Sequential Substitutions in a Minibinder Against a DUF2442 Domain-Containing Protein

The target was a DUF2442 domain-containing protein from Lachnospiraceae, of which the sequence used may be a single domain: MFHTIKSIKPLNDYILLATFTDNTVKIYDVKPLFTTIDAFKSLQHTPGLFEQVKVDVGGYGISWNDYLDLSCDDIREKVIIQDKEKIFKYA

The binder was a minibinder of 86 residues, and the starting design had this sequence: MSEEEKEFVAQRVAKLVEMIRKAPPEAAAEIKPELDKDAKKLLKESPDGSVEATLTYPSGFKLVTTFSPEAIEEIKREGKRQLLSQ

Predicted complex (target, then binder):
């Protein structure tokens, strides 16, 4: 089964911590969306809205309101194409 | 990426980890004890220029972040600036 979102925590500077059902935690920066998707600018302009984020029923996405959401895939990104990527280790 | 550039990315990851360590307890209390430990770092570069960093802690806990191509260019620029200012 594809891992879904178990919890979401808003941090400072529009950073999200997304915990998936496999207990992996993803650090996700929302700020790039402010320039690519106009609807997301409301997170900057509406006090307290960013902190209102909730995990959607079933964990297939997160939502701030009826108009602003991100899918689980949006947050996990590039899961399907990893077999074509060059991998290197840094230890 | 060059080894120097990978080091710049690793430094940015360390800054993100520190931000989490300083976050309010209700935001990250469950993972803060793990962040004090050493993690194995893996950087995965994609063809579009993005980079995924995975930190794996001794318990098996994983912390993941992905940098956009634009963020990677900024990280490289900042790293070069710091070297020139020494």
């Amino acid at each position: 089964m594809f891992h879904t979102i178990k919890s979401i925590k808003p941090l400072n500077d529009y950073i999200l911590l997304a915990t998936f059902t496999d207990n992996t935690v993803k650090i996700y920066d929302v700020k790039p969306l402010f320039t690519t998707i106009d609807a997301f600018k409301s997170l900057q302009h509406t006090p307290g809205l960013f902190e209102q984020v909730k995990v959607d029923v079933g964990g297939y996405g997160i939502s701030w309101n009826d108009y602003l959401d991100l899918s689980c895939d949006d947050i996990r990104e590039k899961v399907i194409i990893q077999d074509k990527e060059k991998i290197f280790k840094y230890a | 990426m060059s080894e120097e550039e990978k080091e710049f990315v690793a430094q940015r990851v360390a800054k993100l980890v520190e931000m989490i360590r300083k976050a309010p307890p209700e935001a990250a209390a469950e993972i803060k004890p793990e962040l004090d430990k050493d993690a194995k770092k893996l950087l995965k570069e994609s063809p579009d220029g993005s980079v995924e960093a995975t930190l794996t802690y001794p318990s098996g806990f994983k912390l993941v972040t992905t940098f956009s191509p634009e963020a990677i260019e900024e990280i490289k620029r900042e790293g070069k600036r710091q070297l020139l200012s020494q």

No measured affinities support any statement about binding made here; structures and outcomes alike were computed.

The first variant, K6S + L63E, was built on the starting design, which served as the current lead. Lys6, in the binder's first helix, lay against target Phe88, while Leu63, in the third strand, packed against target Val25 and Ile27. Put simply, K6S + L63E was predicted to make this binder stick to the target far less tightly, and the starting design remained the lead. No reliable placement was obtained for either new residue. A likely contributor was the acidic Glu63, which would sit poorly against two aliphatic side chains, although the two substitutions were not separated.

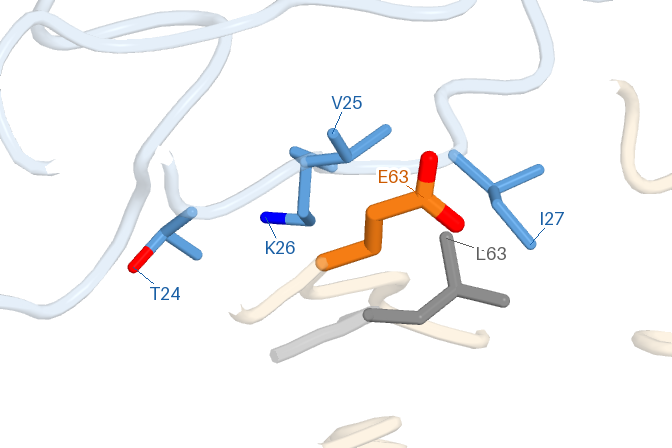
Close-up of L63E, with the variant laid onto the earlier design's pose, showing the old side chain in gray, the new one in orange and target residues Thr24, Val25, Lys26 and Ile27 in blue. Only one of the repeated predictions is pictured each time, with dashes for its possible hydrogen bonds; a bond that most other predictions lack is treated as absent in the text.

The second variant combined E45Y + T65M. Glu45, in the first strand, packed against target Phe88. Thr65, in the third strand, packed on target Ile27 and its side chain hydrogen-bonded to that residue's backbone. For the E45Y + T65M variant, binding to the target probably deteriorated, by a wide margin, and the lead was unchanged. The model again gave no trustworthy position for the new side chains. Methionine cannot replace the hydrogen bond of a threonine hydroxyl, which may have contributed, but the effect of Tyr45 could not be told apart.

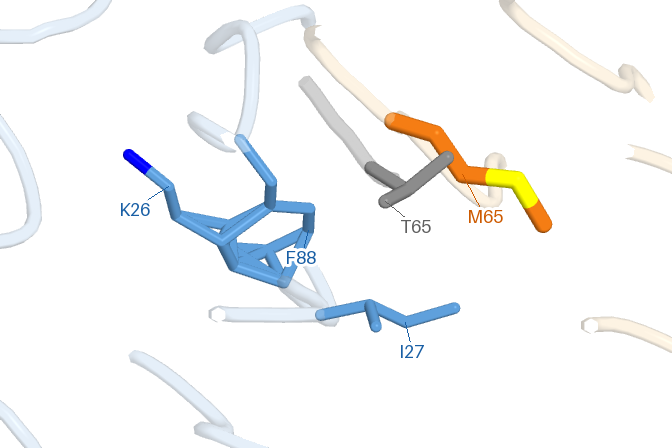
Close-up of T65M, with target residues Lys26, Ile27 and Phe88.

The third variant was D36E + K41L. Asp36, in the second helix, had no steady contact with the target. Lys41, in the first strand, packed on target Tyr90 and paired with it through a backbone hydrogen bond. The predictions placed D36E + K41L far above the running best, and it became the current lead. The binder shifted on the target: Leu41 only grazed Ile87 and Phe88, while binder residues Lys44, Pro47 and Glu52 gained packing on target Ile81, Gln82 and Val79 respectively. The salt bridge from binder Asp48 to target Lys78 was lost. An uncharged, greasy side chain probably suited this hydrophobic stretch better than lysine, though Glu36 was changed at the same time.

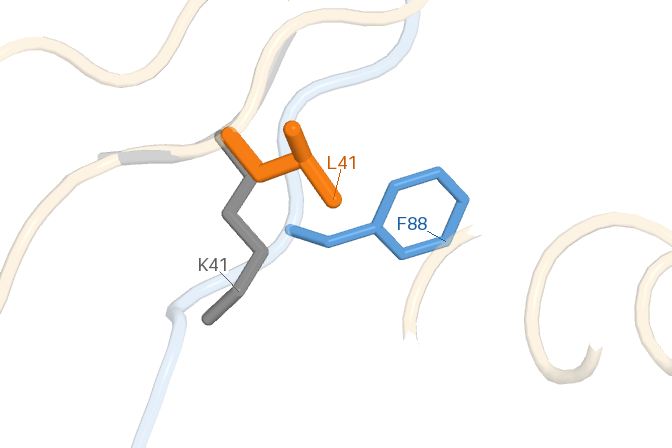
Close-up of K41L, with the old binder laid onto the new pose, and target residue Phe88.

The fourth variant, K62F + V64S, altered two neighbours in the third strand. Lys62 formed a backbone hydrogen bond with target Val25; Val64 formed backbone hydrogen bonds with Val25 and Ile27 and packed on target Lys26. Incorporating K62F + V64S was predicted to reduce affinity sharply, so the lead stayed as it was. Neither new residue could be placed with confidence. Serine offers less surface for packing than valine, but the pair did not show which substitution did the harm.

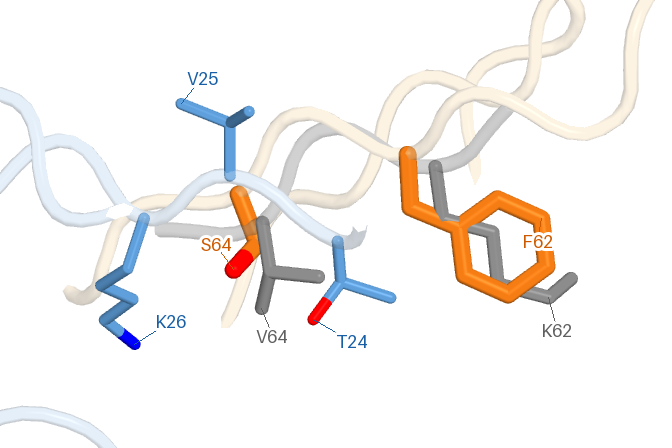
Close-up of K62F and V64S, with target residues Thr24, Val25 and Lys26.

The fifth variant carried the single substitution T65V. Thr65 still packed on target Ile27 and held its backbone through a side-chain hydrogen bond. Put simply, T65V was predicted to make this binder stick to the target much less tightly, and it was not carried forward. Val65 kept the packing on Ile27 but lost the hydrogen bond. Because valine is close to threonine in size but has no hydroxyl, the missing polar contact was the likely reason.

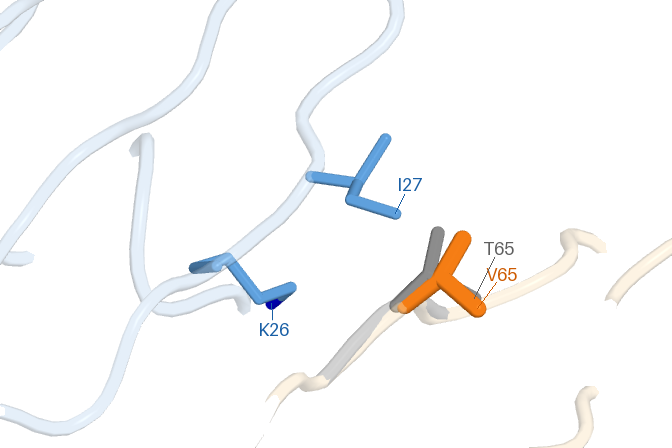
Close-up of T65V, with target residues Lys26 and Ile27.

The sixth variant joined L42D + F61M. Leu42, in the first strand, packed on target Lys86 and Ile87, and Phe61, at the start of the third strand, packed on target Val25. For the L42D + F61M variant, binding to the target probably deteriorated, and the lead was retained. Asp42 had no steady contact, whereas Met61 still packed on Val25. The pose moved, and Lys44, Pro47 and Glu52 lost their packing on the target. Replacing a hydrophobic side chain with a charged one at position 42 may explain part of the loss, but Met61 could not be excluded.

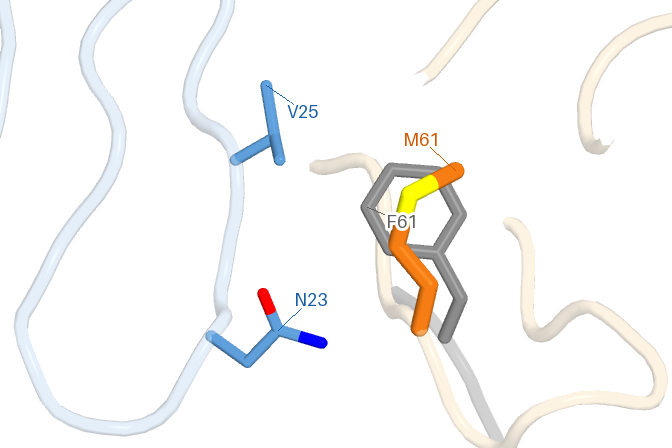
Close-up of F61M, with target residues Asn23 and Val25.

The seventh variant was S50K, in a binder loop. Ser50 made only marginal contact with target Val79. The predictions placed S50K above the running best, and it became the current lead. Lys50 touched Val79 just as lightly as serine had, so the contacts did not account for the gain.

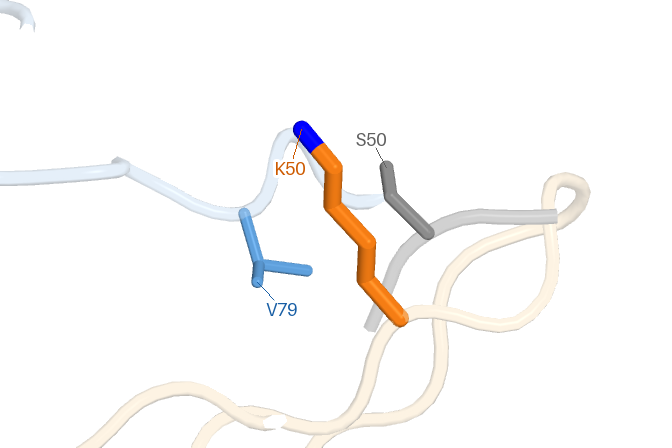
Close-up of S50K, with target residue Val79.

The eighth variant, L43A + L63E, changed one leucine in each of two binder strands. Leu43 packed on target Phe88 and paired with it through a backbone hydrogen bond; Leu63 packed on target Val25 and Ile27. Incorporating L43A + L63E was predicted to reduce affinity greatly, and the lead did not change. No dependable pose emerged for either residue. Alanine would cover less of Phe88, and a charged Glu63 would be ill matched to its aliphatic neighbours; either or both may have mattered.

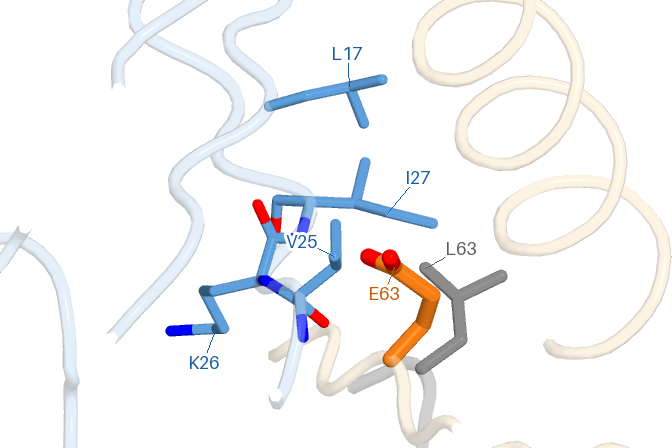
Close-up of L63E, with the variant laid onto the earlier design's pose, and target residues Leu17, Val25, Lys26 and Ile27.

The ninth variant was I20L + V64T. Ile20, in the first helix, packed on target Leu17 and Ile27, and Val64 retained its backbone hydrogen bonds with Val25 and Ile27 and its packing on Lys26. Put simply, I20L + V64T was predicted to leave this binder sticking to the target about as before, and the lead was kept. Both new residues preserved the contacts of the old ones. Leucine is as hydrophobic a partner as isoleucine, and threonine is similar in size to valine, which probably explains the tolerance.

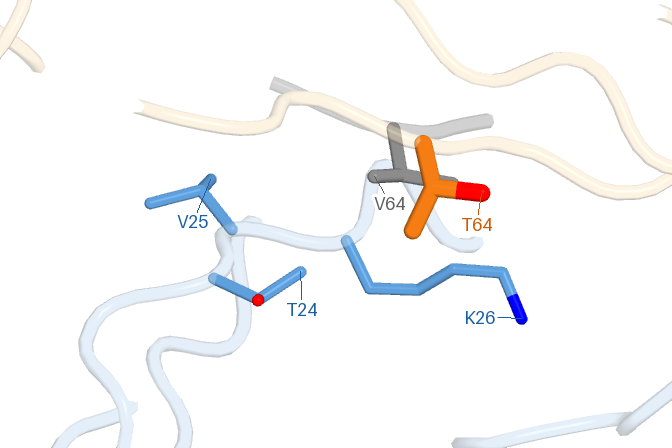
Close-up of V64T, with target residues Thr24, Val25 and Lys26.

The tenth variant paired K6E + L41K. In the current lead, Lys6 packed on target Phe88 and Tyr90, while Leu41 packed on Tyr90 and shared a backbone hydrogen bond with it. For the K6E + L41K variant, binding to the target probably deteriorated severely, and the lead stood. The new residues had no confidently modelled position. Restoring a charge at position 41 in place of a hydrophobic side chain was a plausible cause, but the charge reversal at position 6 came with it.

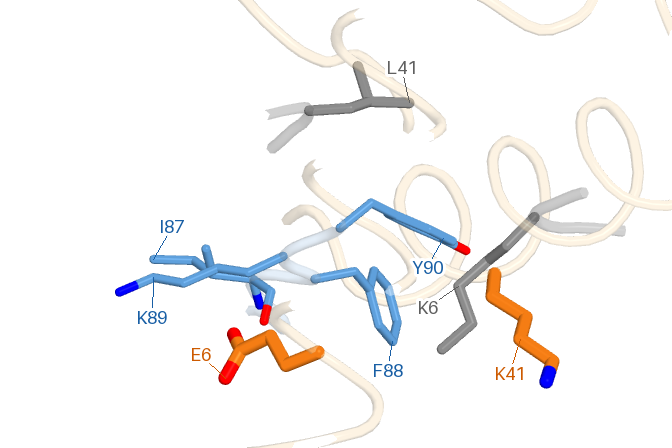
Close-up of K6E and L41K, with the variant laid onto the earlier design's pose, and target residues Ile87, Phe88, Lys89 and Tyr90.

The eleventh variant tested K62Y alone. Lys62 contributed a backbone hydrogen bond with target Val25. The predictions placed K62Y far below the running best, and it was set aside. Tyr62 kept that hydrogen bond and even gained packing on target Thr24, while Pro47 lost its contact with target Gln82. These modest changes did not explain so large a predicted loss.

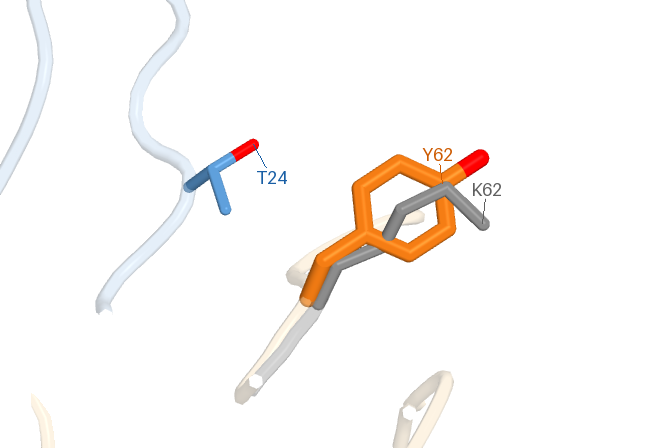
Close-up of K62Y, with target residue Thr24.

The twelfth variant was S46I + K62E. Ser46, in a loop, lightly touched target Val79 and Ile80, and Lys62 again paired with the backbone of Val25. Incorporating S46I + K62E was predicted to reduce affinity, and the lead was unchanged. Ile46 packed on Val79, Glu62 kept the backbone hydrogen bond, and Lys50 gained a salt bridge with target Glu77. Against this, Lys44, Pro47 and Glu52 lost packing on Ile81, Gln82 and Val79. Those losses may have outweighed the gains, but neither substitution could be singled out.

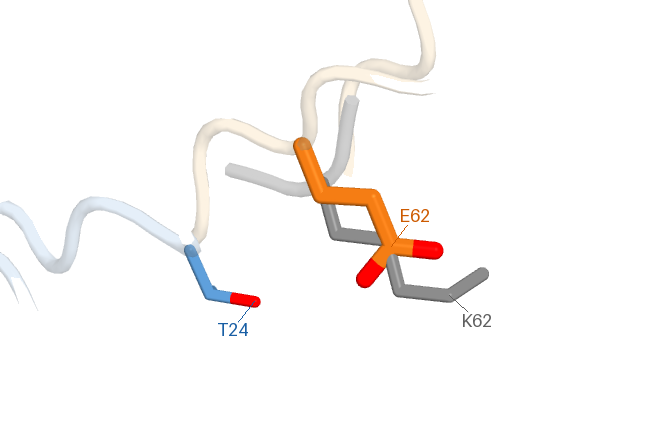
Close-up of K62E, with target residue Thr24.

The thirteenth variant was L41V + R77K. Leu41 packed on target Tyr90 and paired with its backbone; Arg77, in the third helix, had no steady target contact. Put simply, L41V + R77K was predicted to make the binder hold the target about as tightly as before, and it did not replace the lead. Val41 packed on target Phe88 instead, and Pro47 lost its contact with Gln82. Valine's hydrophobic character probably preserved what mattered at position 41.

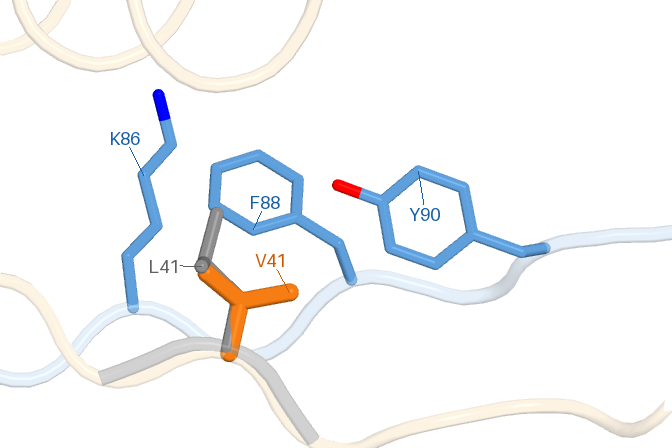
Close-up of L41V, with the old binder laid onto the new pose, and target residues Lys86, Phe88 and Tyr90.

The fourteenth variant, E45W + S46G, changed the end of the first strand and the adjoining loop. Glu45 had a backbone hydrogen bond with target Lys86, and Ser46 only brushed Val79 and Ile80. For the E45W + S46G variant, binding to the target probably improved, and it became the current lead. Trp45 packed on target Asp83, Lys84 and Glu85 and formed backbone hydrogen bonds with Gln82 and Asp83, while Gly46 gained one with Ile80. Lys6 exchanged its packing on Phe88 for packing and a salt bridge with Glu85. The broad surface of tryptophan likely helped, although the share due to glycine remained unknown.

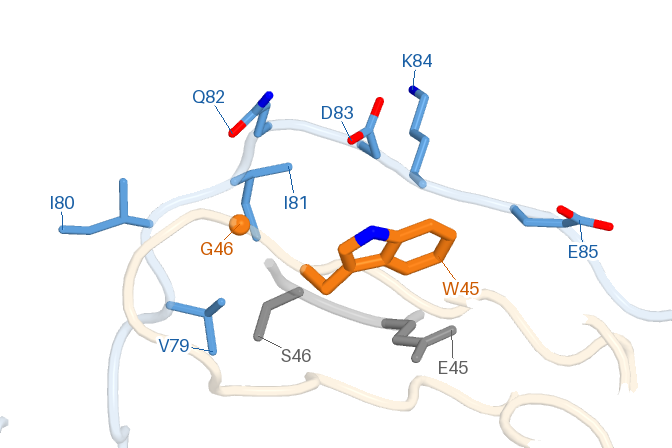
Close-up of E45W and S46G, with target residues Val79, Ile80, Ile81, Gln82, Asp83, Lys84 and Glu85.

The fifteenth variant was D38K + K44Q. Asp38, in a loop, packed on target Ala91, and Lys44, in the first strand, packed on target Ile81. The predictions placed D38K + K44Q about level with the running best, and the lead was kept. Lys38 moved its packing to Tyr90, Gln44 touched both Ile81 and Lys84, and Pro47 regained contact with Gln82. Packing persisted at both positions, which may be why little changed.

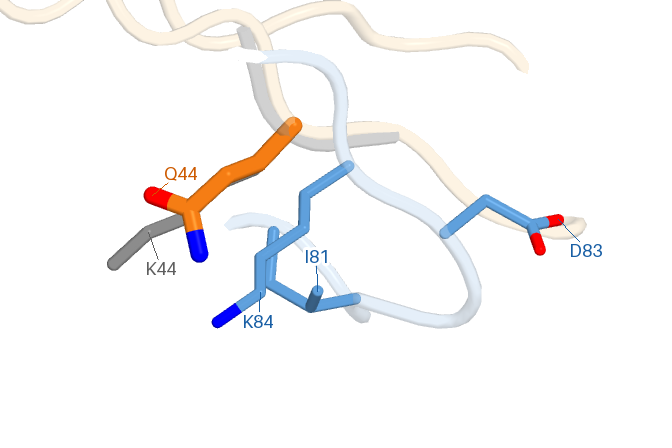
Close-up of K44Q, with target residues Ile81, Asp83 and Lys84.

The sixteenth variant was L16A + L41E. Leu16, in the first helix, made slight contact with target Ile27, whereas Leu41 now packed on target Ile87 and shared a backbone hydrogen bond with it. Incorporating L16A + L41E was predicted to reduce affinity drastically, and the lead remained. Ala16 still grazed Ile27, but Glu41 lost all steady contact, and nearby contacts from Leu42, Trp45 and Asp48 disappeared. A charged residue facing Ile87 was the likelier cause, though Ala16 was not tested separately.

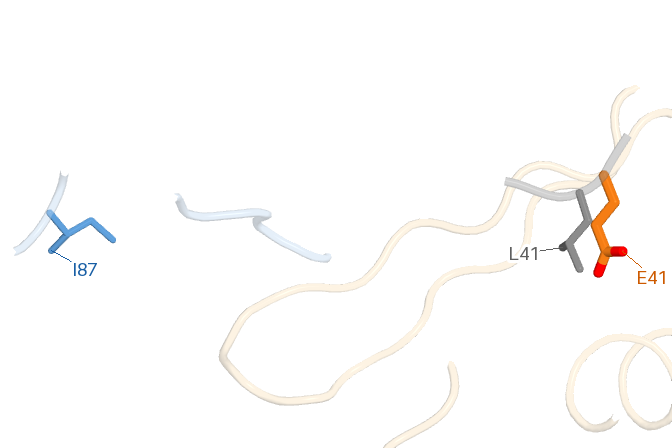
Close-up of L41E, with target residue Ile87.

The seventeenth variant was K44A. Lys44 packed on target Ile81. Put simply, K44A was predicted to make this binder stick to the target much as before, and the lead was not replaced. Ala44 still packed on Ile81, and binder Ala14 gained packing on Tyr90. The small hydrophobic side chain apparently sufficed beside isoleucine.

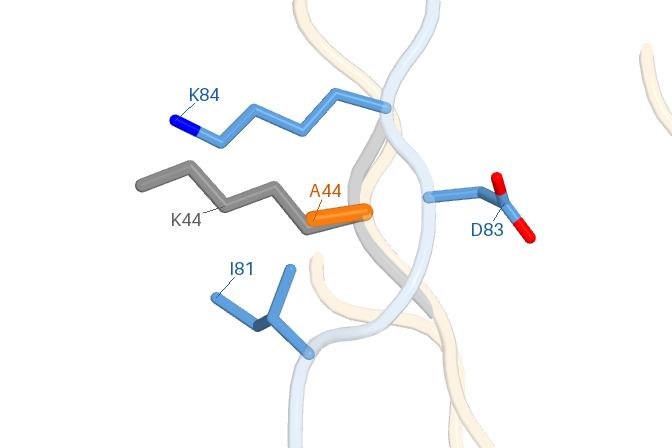
Close-up of K44A, with target residues Ile81, Asp83 and Lys84.

The eighteenth variant was K6M. Lys6 packed on target Glu85 and formed a salt bridge with it. For the K6M variant, binding to the target probably deteriorated, and the lead was retained. Met6 packed on Lys86 and Phe88, and binder Glu3 gained a salt bridge with Lys86, but the bridge to Glu85 was gone. Leu41 also exchanged its backbone partner, Ile87, for Phe88. Loss of the positive charge opposite Glu85 was the likely reason.

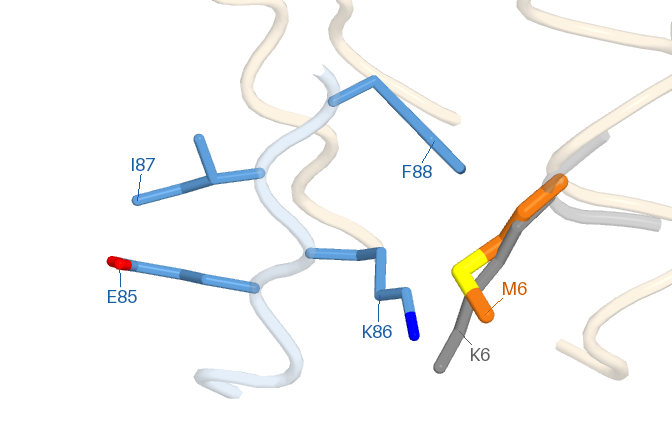
Close-up of K6M, with target residues Glu85, Lys86, Ile87 and Phe88.

The nineteenth variant was L55F + F61Y. Leu55, in the second strand, had no steady target contact, and Phe61 packed on Val25. The predictions placed L55F + F61Y far below the running best, and it was not adopted. Tyr61 still packed on Val25, but the contacts of Gly46 and Asp48 with target Ile80 were lost. Why these two substitutions should disturb that distant loop was not evident from the contacts.

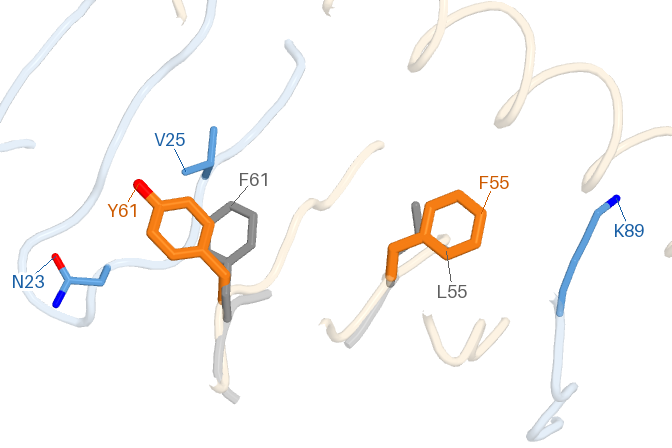
Close-up of L55F and F61Y, with target residues Asn23, Val25 and Lys89.

The best design overall was therefore the E45W + S46G variant, which also carried D36E, K41L and S50K and was predicted to bind far better than the starting design: MSEEEKEFVAQRVAKLVEMIRKAPPEAAAEIKPELEKDAKLLLKWGPDGKVEATLTYPSGFKLVTTFSPEAIEEIKREGKRQLLSQ

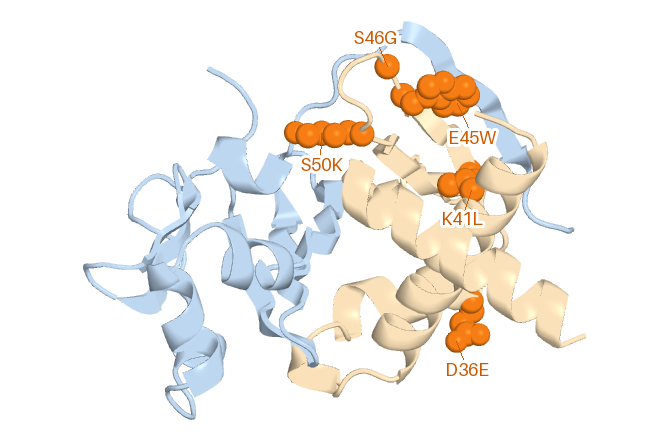
The whole final complex, with the target in pale blue, the binder in pale orange and the side chains that differ from the start as orange spheres.

Taken together, the predictions favored a binder that lines the target's strands with two of its own. In the first strand, position 41 called for an aliphatic side chain: leucine and valine served, while variants with lysine or glutamate there fared far worse, albeit always alongside another substitution. Position 45 favored tryptophan over glutamate when glycine followed it, and position 44 tolerated lysine, glutamine or alanine. In the third strand, Thr65 was best left alone, since losing its hydroxyl was costly even when packing survived. Lys62 was also best kept, for reasons the contacts did not reveal. Position 64 accepted valine or threonine, and Leu63 probably needs to stay hydrophobic, although glutamate there was never tested alone. In the first helix, Lys6 was favored opposite target Glu85, and in the loop Lys50 was preferred to serine. The main things to avoid were charges against the target's aliphatic residues and the loss of polar contacts already in place.